The target was an antibiotic biosynthesis monooxygenase from Roseobacteraceae. The site on it was mostly helical, with adjoining loops and a little strand, and the binder was a nanobody (VHH).

Target sequence: MILEIVRITVKEGTGDAFVQAMDEAMPLFKATEGCHGIEVLRSFEHPRHYFCLVKWDDVEAHTEKFQKSPDYKKLFNLIGATIEGEIETSHCEFLLRST

Starting nanobody: QVQLVETGGGLVQAGGSLRLSCVASGGTDSINDIGWFRQAPGKERDFVAGIQWIRGRTYYQDSVKGRFTISRDNAKNTVYLQMNSLKPEDTAVYYCKARWLDEDEPGRFDSVWGRGTLVTVSS

This is the structural model for those sequences.
């Protein structure tokens, strides 16, 4: 199991619209084989920066299944108009956890 | 492949109105969104308003909310910017921009700009 971390910058004045669009997009993630959840965060330091945290079985569940599916285009039909510039993505392994 | 032409710019007094048009041609079926941007002398291009191509949801910069309205005529492949209660601060070259998902790089958009149309608001 891995974590995808995505940083998204939104256009000025579009933050609430981005959050609403992401809420509408959540079923697309839930329907994808190998996706175990998504969280959407907003930075306090940079209010136009949002983070999407997505748990996948492996990197290929994201890059070979989700990104190559029709749902990838549907996602950007929902959120794309609010996005400024390019999305920054990292795939991370879990090393330490306090539970 | 996608081409954009803006029209409707001109000189107007403060408190006046103008309607800008952006006509899209070429491979318009792949467009994700169209937006209006403006560039004042010595400044960068700033986002003004945007519209989703398929769903039609609209977005505005805070400074133009309630004064500007973006709309689309599906039959004419045209996006409009209705600008009301114009202020001298709205003086700029206005550009439309179309974006679509890059087929090769996930999360990246390709884009094209129009030539721009000058709006001058006199005080």
């Amino acid at each position: 199991m891995i974590l995808e971390i995505v940083r998204i910058t939104v256009k000025e004045g579009t933050g609430d619209a981005f959050v609403q669009a992401m809420d509408e997009a959540m079923p697309l993630f839930k329907a994808t084989e190998g996706c175990h959840g998504i969280e959407v965060l907003r930075s306090f330091e940079h209010p136009r920066h949002y983070f999407c945290l997505v748990k996948w079985d492996d990197v290929e569940a994201h890059t070979e299944k989700f990104q190559k599916s029709p749902d990838y285009k549907k996602l950007f039909n929902l959120i794309g108009a609010t996005i400024e510039g390019e999305i920054e993505t990292s795939h991370c392994e879990f090393l330490l956890r306090s539970t | 492949q996608v081409q954009l032409v803006e029209t409707g710019g001109g000189l107007v007094q403060a408190g006046g109105s103008l309607r800008l048009s952006c006509v899209a041609s070429g491979g318009t079926d792949s467009i994700n969104d169209i937006g209006w941007f403006r560039q004042a002398p010595g400044k960068e291009r700033d986002f003004v308003a945007g519209i989703q191509w398929i769903r039609g949801r609209t977005y505005y910069q805070d400074s133009v909310k309630g004064r500007f309205t973006i709309s689309r005529d599906n039959a004419k492949n045209t996006v409009y910017l209705q600008m009301n209660s114009l202020k001298p601060e709205d003086t700029a070259v206005y550009y439309c921009k179309a974006r679509w998902l890059d087929e090769d790089e996930p999360g990246r958009f390709d884009s094209v700009w129009g030539r721009g149309t000058l709006v001058t608001v006199s005080s």

All structures and outcomes here came from computation, and none was measured in an experiment. Residues were numbered sequentially along each chain, not by an antibody scheme. Each trial was compared with the parent sequence, the best design up to that point.

Trial 1, p.Arg99Glu in CDR3, was predicted to destabilize the complex. Arginine had sat near the like charge of target Lys11 while hydrogen bonding to the backbone of target Gly80 and Ile83. Glutamate formed a salt bridge with Lys11, apparently too little to offset losing those bonds and the bridge from binder Arg108 to target Glu86.

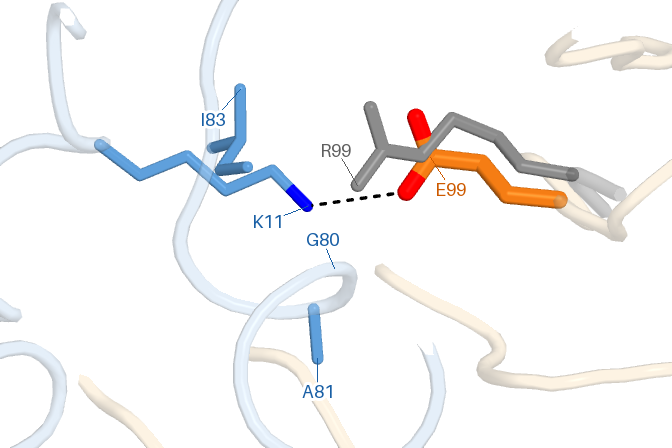
The edit p.Arg99Glu, with the old side chain gray, the new one orange, and target Lys11, Gly80, Ala81 and Ile83 blue. Dashes in these pictures mark polar contacts in a single prediction; the description keeps to bonds found in a majority of the models.

In trial 2, p.Ile54Glu + p.Arg55Asn + p.Arg99Glu was predicted to stabilize the complex and became the parent sequence. In CDR2, Glu54 gained a hydrogen bond to target Asn77, while Asn55 gave up arginine's packing against target Leu78. Glu99 again paired with target Lys11. Since that edit had been unfavorable alone, one or both CDR2 edits probably made the difference.

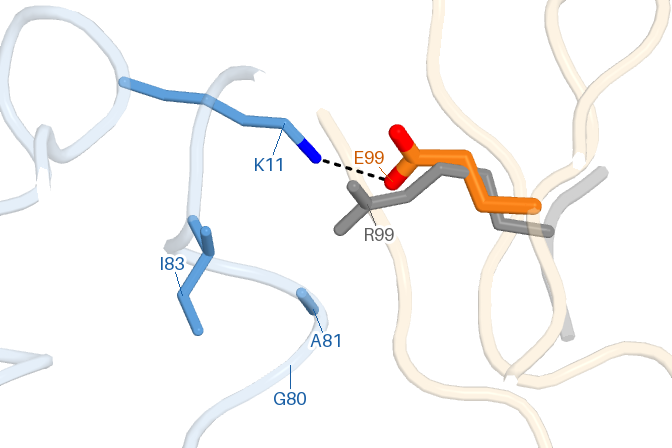
The p.Arg99Glu edit of trial 2, with target Lys11, Gly80 and Ile83.

Trial 3, p.Pro106Ile in CDR3, left predicted stability about the same and was not kept. Isoleucine retained proline's contact with target Gln67 and also reached target Lys68, to no evident benefit.

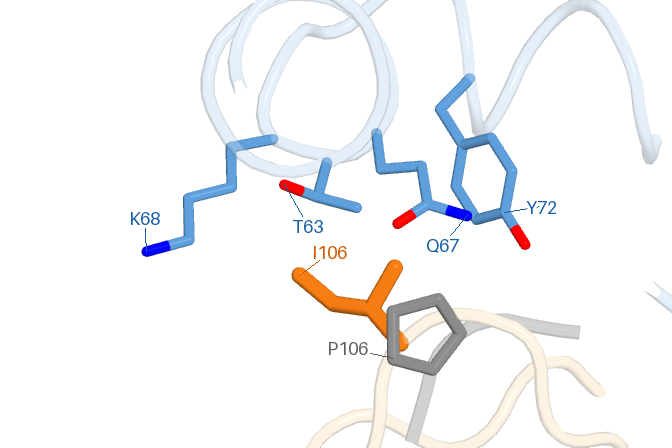
The edit p.Pro106Ile beside target Gln67, Lys68 and Tyr72.

In trial 4, p.Tyr59His in CDR2 was predicted to destabilize the complex. Tyrosine had rested against target Ala17, Ala81 and Thr82, whereas histidine kept only Thr82. The smaller, more polar ring probably covered these short side chains less well.

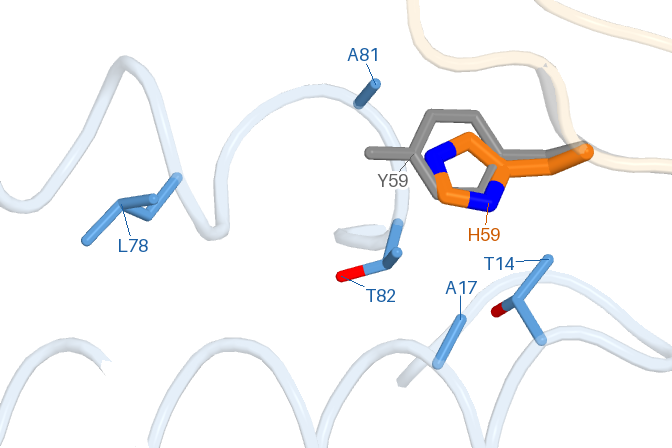
The edit p.Tyr59His with target Ala17, Ala81 and Thr82.

Trial 5 combined p.Tyr59Asn + p.Leu101Arg + p.Arg108Gly and was predicted to destabilize the complex greatly. In the parent sequence, Tyr59 had covered its patch, CDR3 Leu101 had lain against target Tyr72 and Phe76, and Arg108 had grazed target Glu86. The variant could not be placed reliably, so lost hydrophobic packing was only a possible explanation.

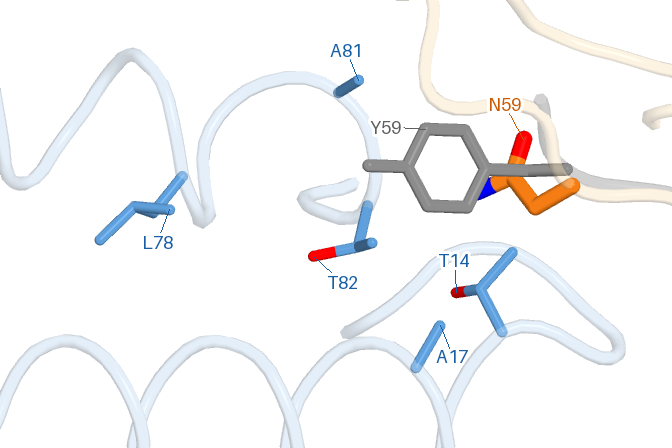
The edit p.Tyr59Asn, overlaid on the earlier design's pose, near target Ala17, Ala81 and Thr82.

The CDR3 edit p.Phe109Met, in trial 6, was predicted to stabilize the complex and was carried forward. Methionine stayed against target Phe76 and exchanged target Ile83 for Gly80. A flexible hydrophobic chain may have fitted this surface better than a rigid ring.

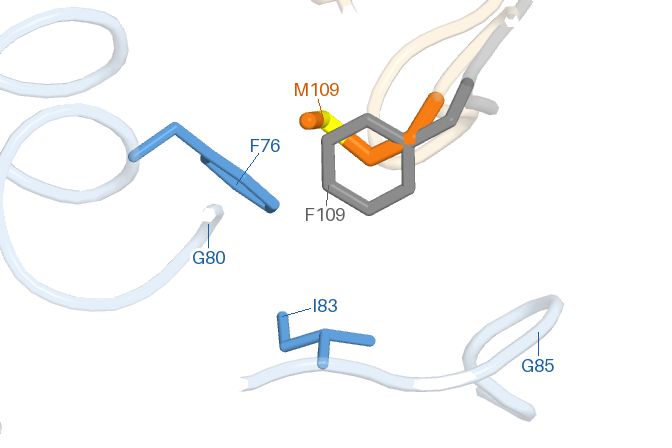
The edit p.Phe109Met among target Phe76, Gly80 and Ile83.

Trial 7, p.Tyr59Thr, was predicted to destabilize the complex severely. Threonine met target Thr14 but left Ala17, Ala81 and Thr82, and new contacts elsewhere did not compensate. As with histidine, the result suggested that this patch needed tyrosine's reach and broad ring.

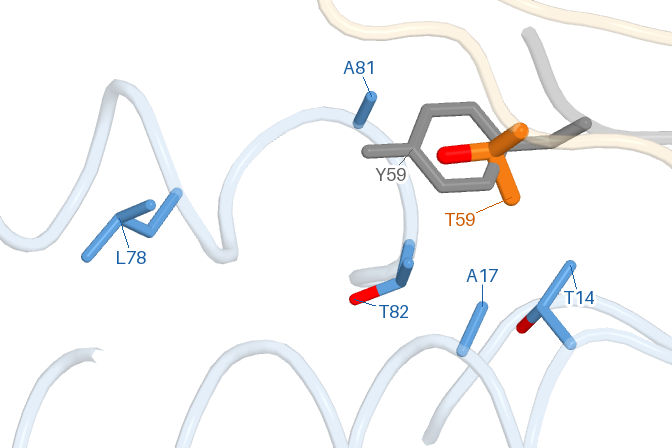
The edit p.Tyr59Thr with target Thr14, Ala17, Ala81 and Thr82.

In trial 8, p.Leu101Phe was predicted to destabilize the complex. Both side chains contacted target Tyr72 and Phe76, but binder Met109 now lost its packing against target Phe76 and Gly80. The bulkier ring may have disturbed the neighboring fit.

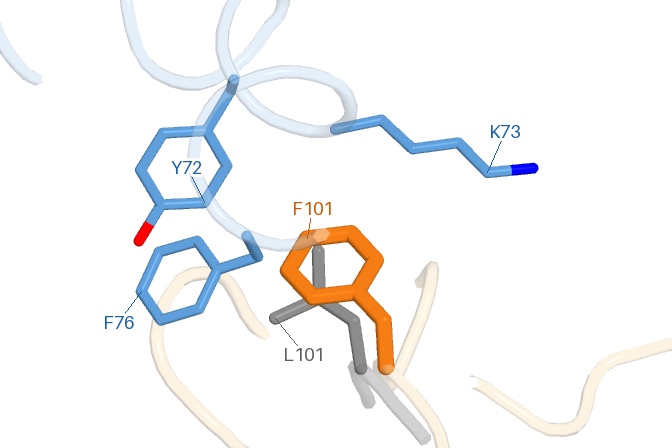
The edit p.Leu101Phe beside target Tyr72, Lys73 and Phe76.

Trial 9, p.Asp33Asn in CDR1, was predicted to stabilize the complex and entered the parent sequence. Asparagine gave up aspartate's salt bridge with target Lys11, stayed against Ala81 and hydrogen bonded to the Gly80 backbone. Further bonds formed from binder Asn32 to the backbone of target Phe76, and from binder Gln52 to that of target Gly80 and Ala81. An amide can donate hydrogen bonds where a carboxylate cannot, and this network apparently outweighed both the salt bridge and some lost CDR3 packing.

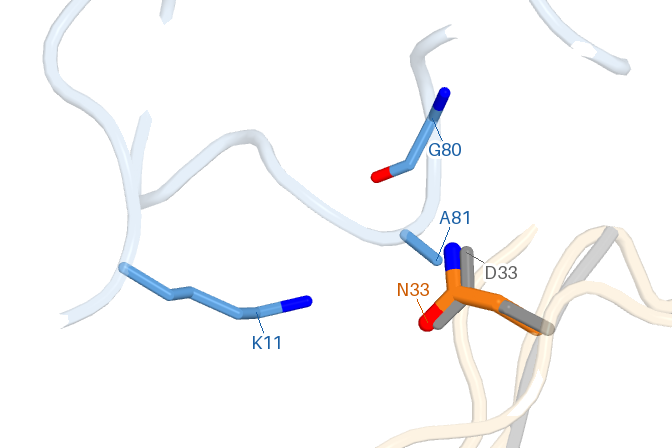
The edit p.Asp33Asn with target Lys11, Gly80 and Ala81.

For trial 10, p.Asn32Asp + p.Pro106Ser + p.Gly107Ile, the prediction was a strongly destabilized complex. Asp32 lost the bond to the target Phe76 backbone, Ser106 left target Gln67, and Ile107 lacked glycine's backbone hydrogen bond to target Tyr72. Any of these losses could have contributed.

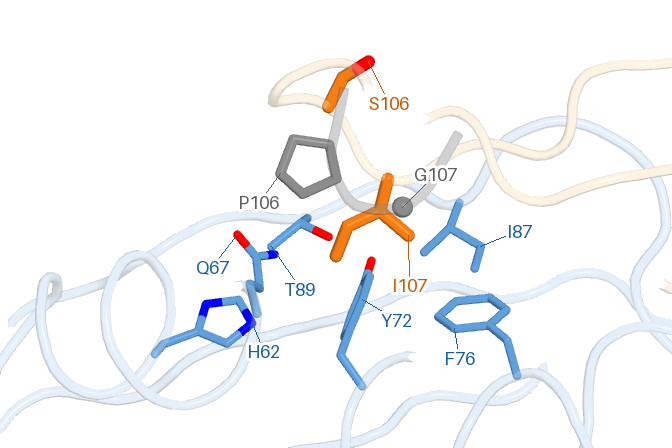
The edits p.Pro106Ser + p.Gly107Ile near target Gln67, Tyr72, Ile87 and Thr89.

Trial 11, p.Asn33Thr + p.Tyr59Gly + p.Gly107Ser, was predicted to destabilize the complex greatly. Thr33 touched target Gly80 without bonding to it, Gly59 had no side chain to replace tyrosine's packing, and Ser107 traded the bond to target Tyr72 for a backbone pairing with target Ile87. Binder Gln52 also lost its bonds to the target backbone. No single edit could be blamed.

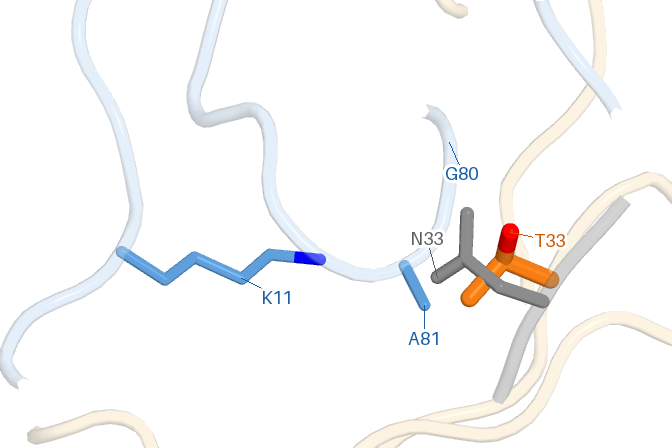
The edit p.Asn33Thr beside target Lys11, Gly80 and Ala81.

In trial 12, p.Gln52Phe in CDR2 was predicted to destabilize the complex severely. The ring lay along target Asn77 through Ala81 but could not reproduce glutamine's hydrogen bonds to that backbone, and binder Asn33 lost its bond to target Gly80. Broader packing seemed a poor substitute for these polar contacts.

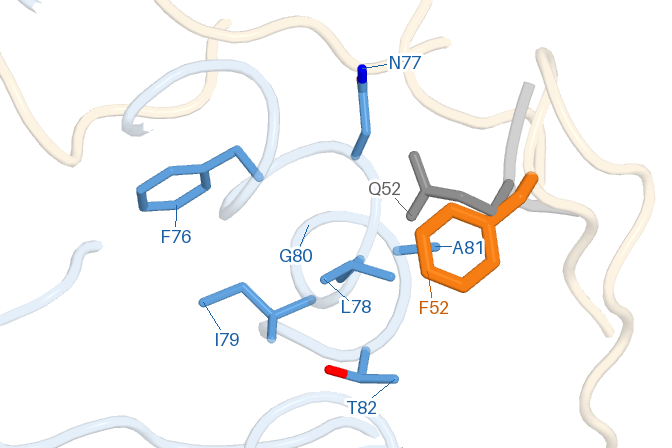
The edit p.Gln52Phe along target Phe76 through Thr82.

With p.Glu54Leu, in trial 13, predicted stability was essentially unchanged, and the parent sequence stood. Leucine leaned on target Asn77 as glutamate had, suggesting that charge mattered little here.

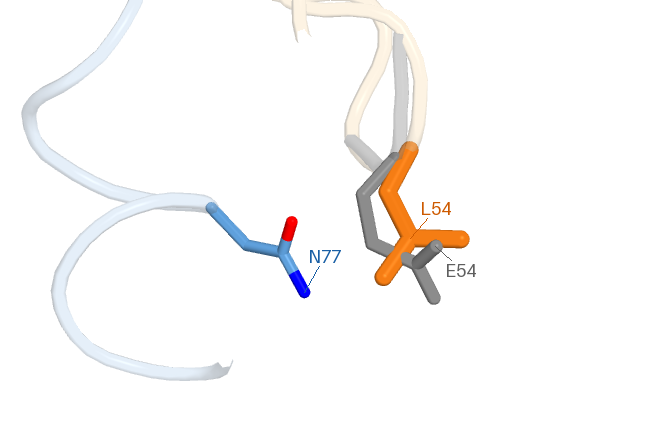
The edit p.Glu54Leu next to target Asn77.

Trial 14, the reversion p.Asn55Arg, was predicted to destabilize the complex. Both residues only brushed the target, so their own contacts did not explain the result. The effect may have been indirect, since binder Asn33 and Gln52 both lost their bonds to the target Gly80 backbone.

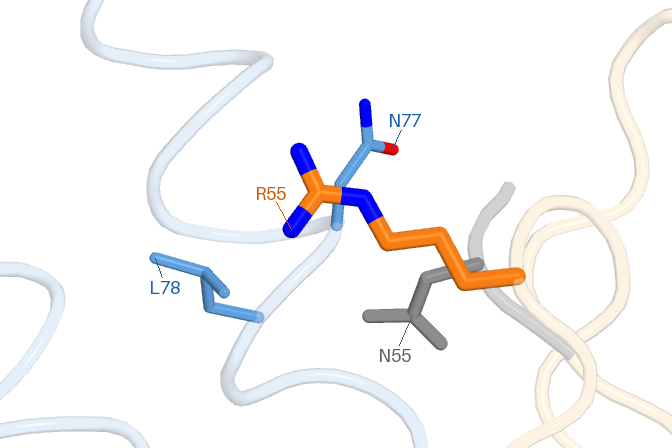
The edit p.Asn55Arg near target Asn77 and Leu78.

In trial 15, p.Asn32Ile + p.Asn55Leu + p.Glu99Gln was predicted to destabilize the complex strongly. Ile32 replaced the hydrogen bond to target Phe76 with packing, Leu55 remained peripheral, and neutral Gln99 lost the salt bridge to target Lys11. Bonds from binder Asn33 and Gln52 to target Gly80 also disappeared, although the share of each edit was unresolved.

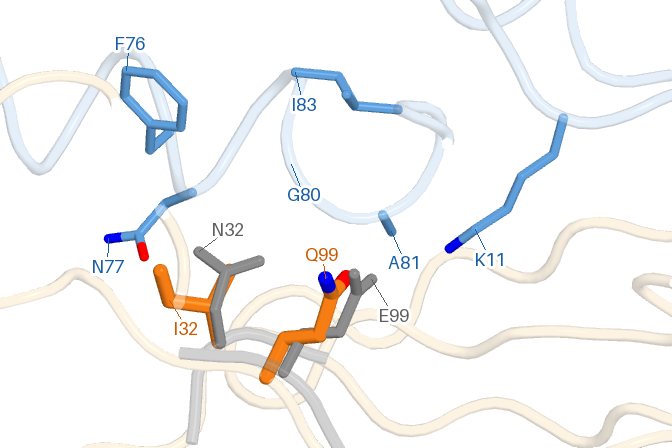
The edits p.Asn32Ile + p.Glu99Gln with target Lys11, Phe76 and Gly80.

Trial 16 joined p.Glu54Thr + p.Leu101Thr + p.Pro106Thr and was predicted to destabilize the complex. Thr54 stayed against target Asn77, and Thr106 gained a hydrogen bond to target Gln67 and contact with Tyr72. However, the shorter Thr101 lost target Tyr72, and binder Gln52 lost its bond to target Gly80, which together may have outweighed the gains.

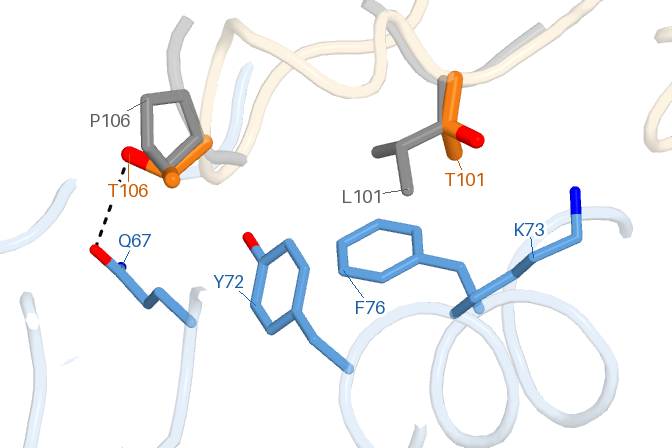
The edits p.Leu101Thr + p.Pro106Thr beside target Gln67, Tyr72 and Phe76.

The edit p.Asn33Tyr, in trial 17, was predicted to destabilize the complex greatly. Tyrosine contacted target Lys11 and Ala81 but dropped the bond to Gly80. Binder Asn32 and Gln52 also lost bonds to the target backbone, as though the large ring had pushed the network apart.

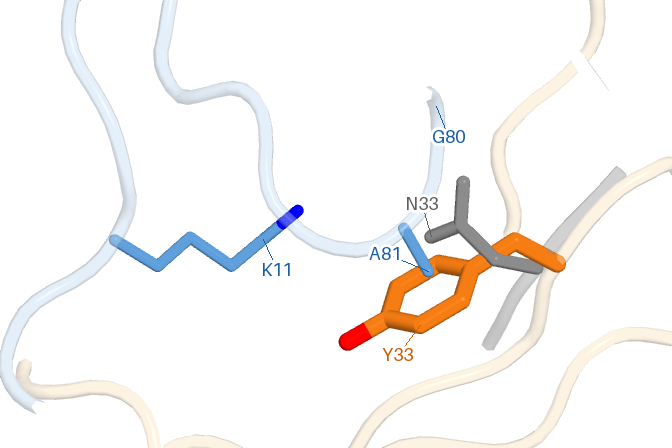
The edit p.Asn33Tyr among target Lys11, Gly80 and Ala81.

Trial 18, p.Asn32Phe, was predicted to destabilize the complex severely. Phenylalanine settled against target Gly80 in place of asparagine's bond to the Phe76 backbone. Binder Asn33 and Gln52 both lost their bonds to Gly80, perhaps because the ring crowded them out.

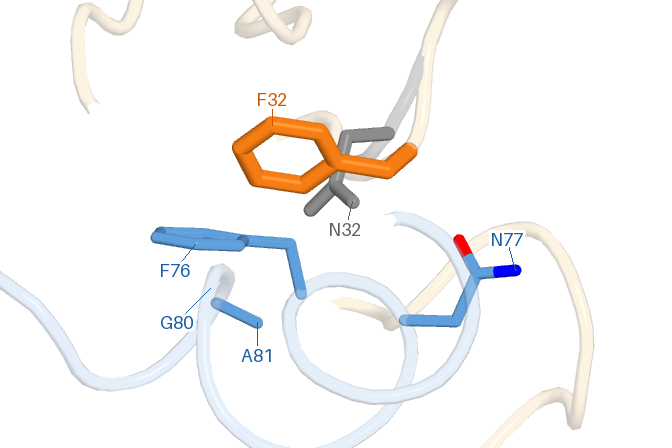
The edit p.Asn32Phe with target Phe76, Asn77, Gly80 and Ala81.

The best design overall was that of trial 9, carrying p.Asp33Asn + p.Ile54Glu + p.Arg55Asn + p.Arg99Glu + p.Phe109Met. Its interface was modelled with confidence, and its complex was predicted to be far more stable than the starting one.

Final nanobody: QVQLVETGGGLVQAGGSLRLSCVASGGTDSINNIGWFRQAPGKERDFVAGIQWENGRTYYQDSVKGRFTISRDNAKNTVYLQMNSLKPEDTAVYYCKAEWLDEDEPGRMDSVWGRGTLVTVSS

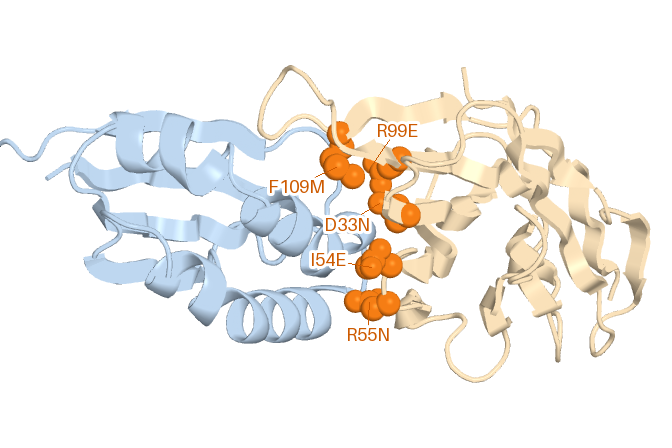
The whole final complex, with the target pale blue, the binder pale orange and side chains that differ from the start as orange spheres.

The predictions favored a binder with neutral amides at Asn32, Asn33 and Gln52, hydrogen bonded to the target backbone at Phe76, Asn77, Gly80 and Ala81. Around these, they favored the ring of binder Tyr59 over target Ala17, Ala81 and Thr82, and non-aromatic hydrophobic chains at binder Leu101 and Met109 against target Phe76. Asparagine was preferred to arginine at binder position 55. Binder Glu99 paired with target Lys11 but was favored only alongside the CDR2 edits, while Gly107, whose backbone bonded to target Tyr72, was never edited alone. Binder Phe47, against target Lys11 and Thr14, and binder Arg57, paired with target Glu24, went untested. Binder positions 54 and 106 each tolerated an aliphatic replacement. The changes to avoid, according to the predictions, were aromatic rings at binder positions 32, 33, 52 or 101, smaller residues at 59, and extra packing gained at the cost of hydrogen bonds to the target backbone.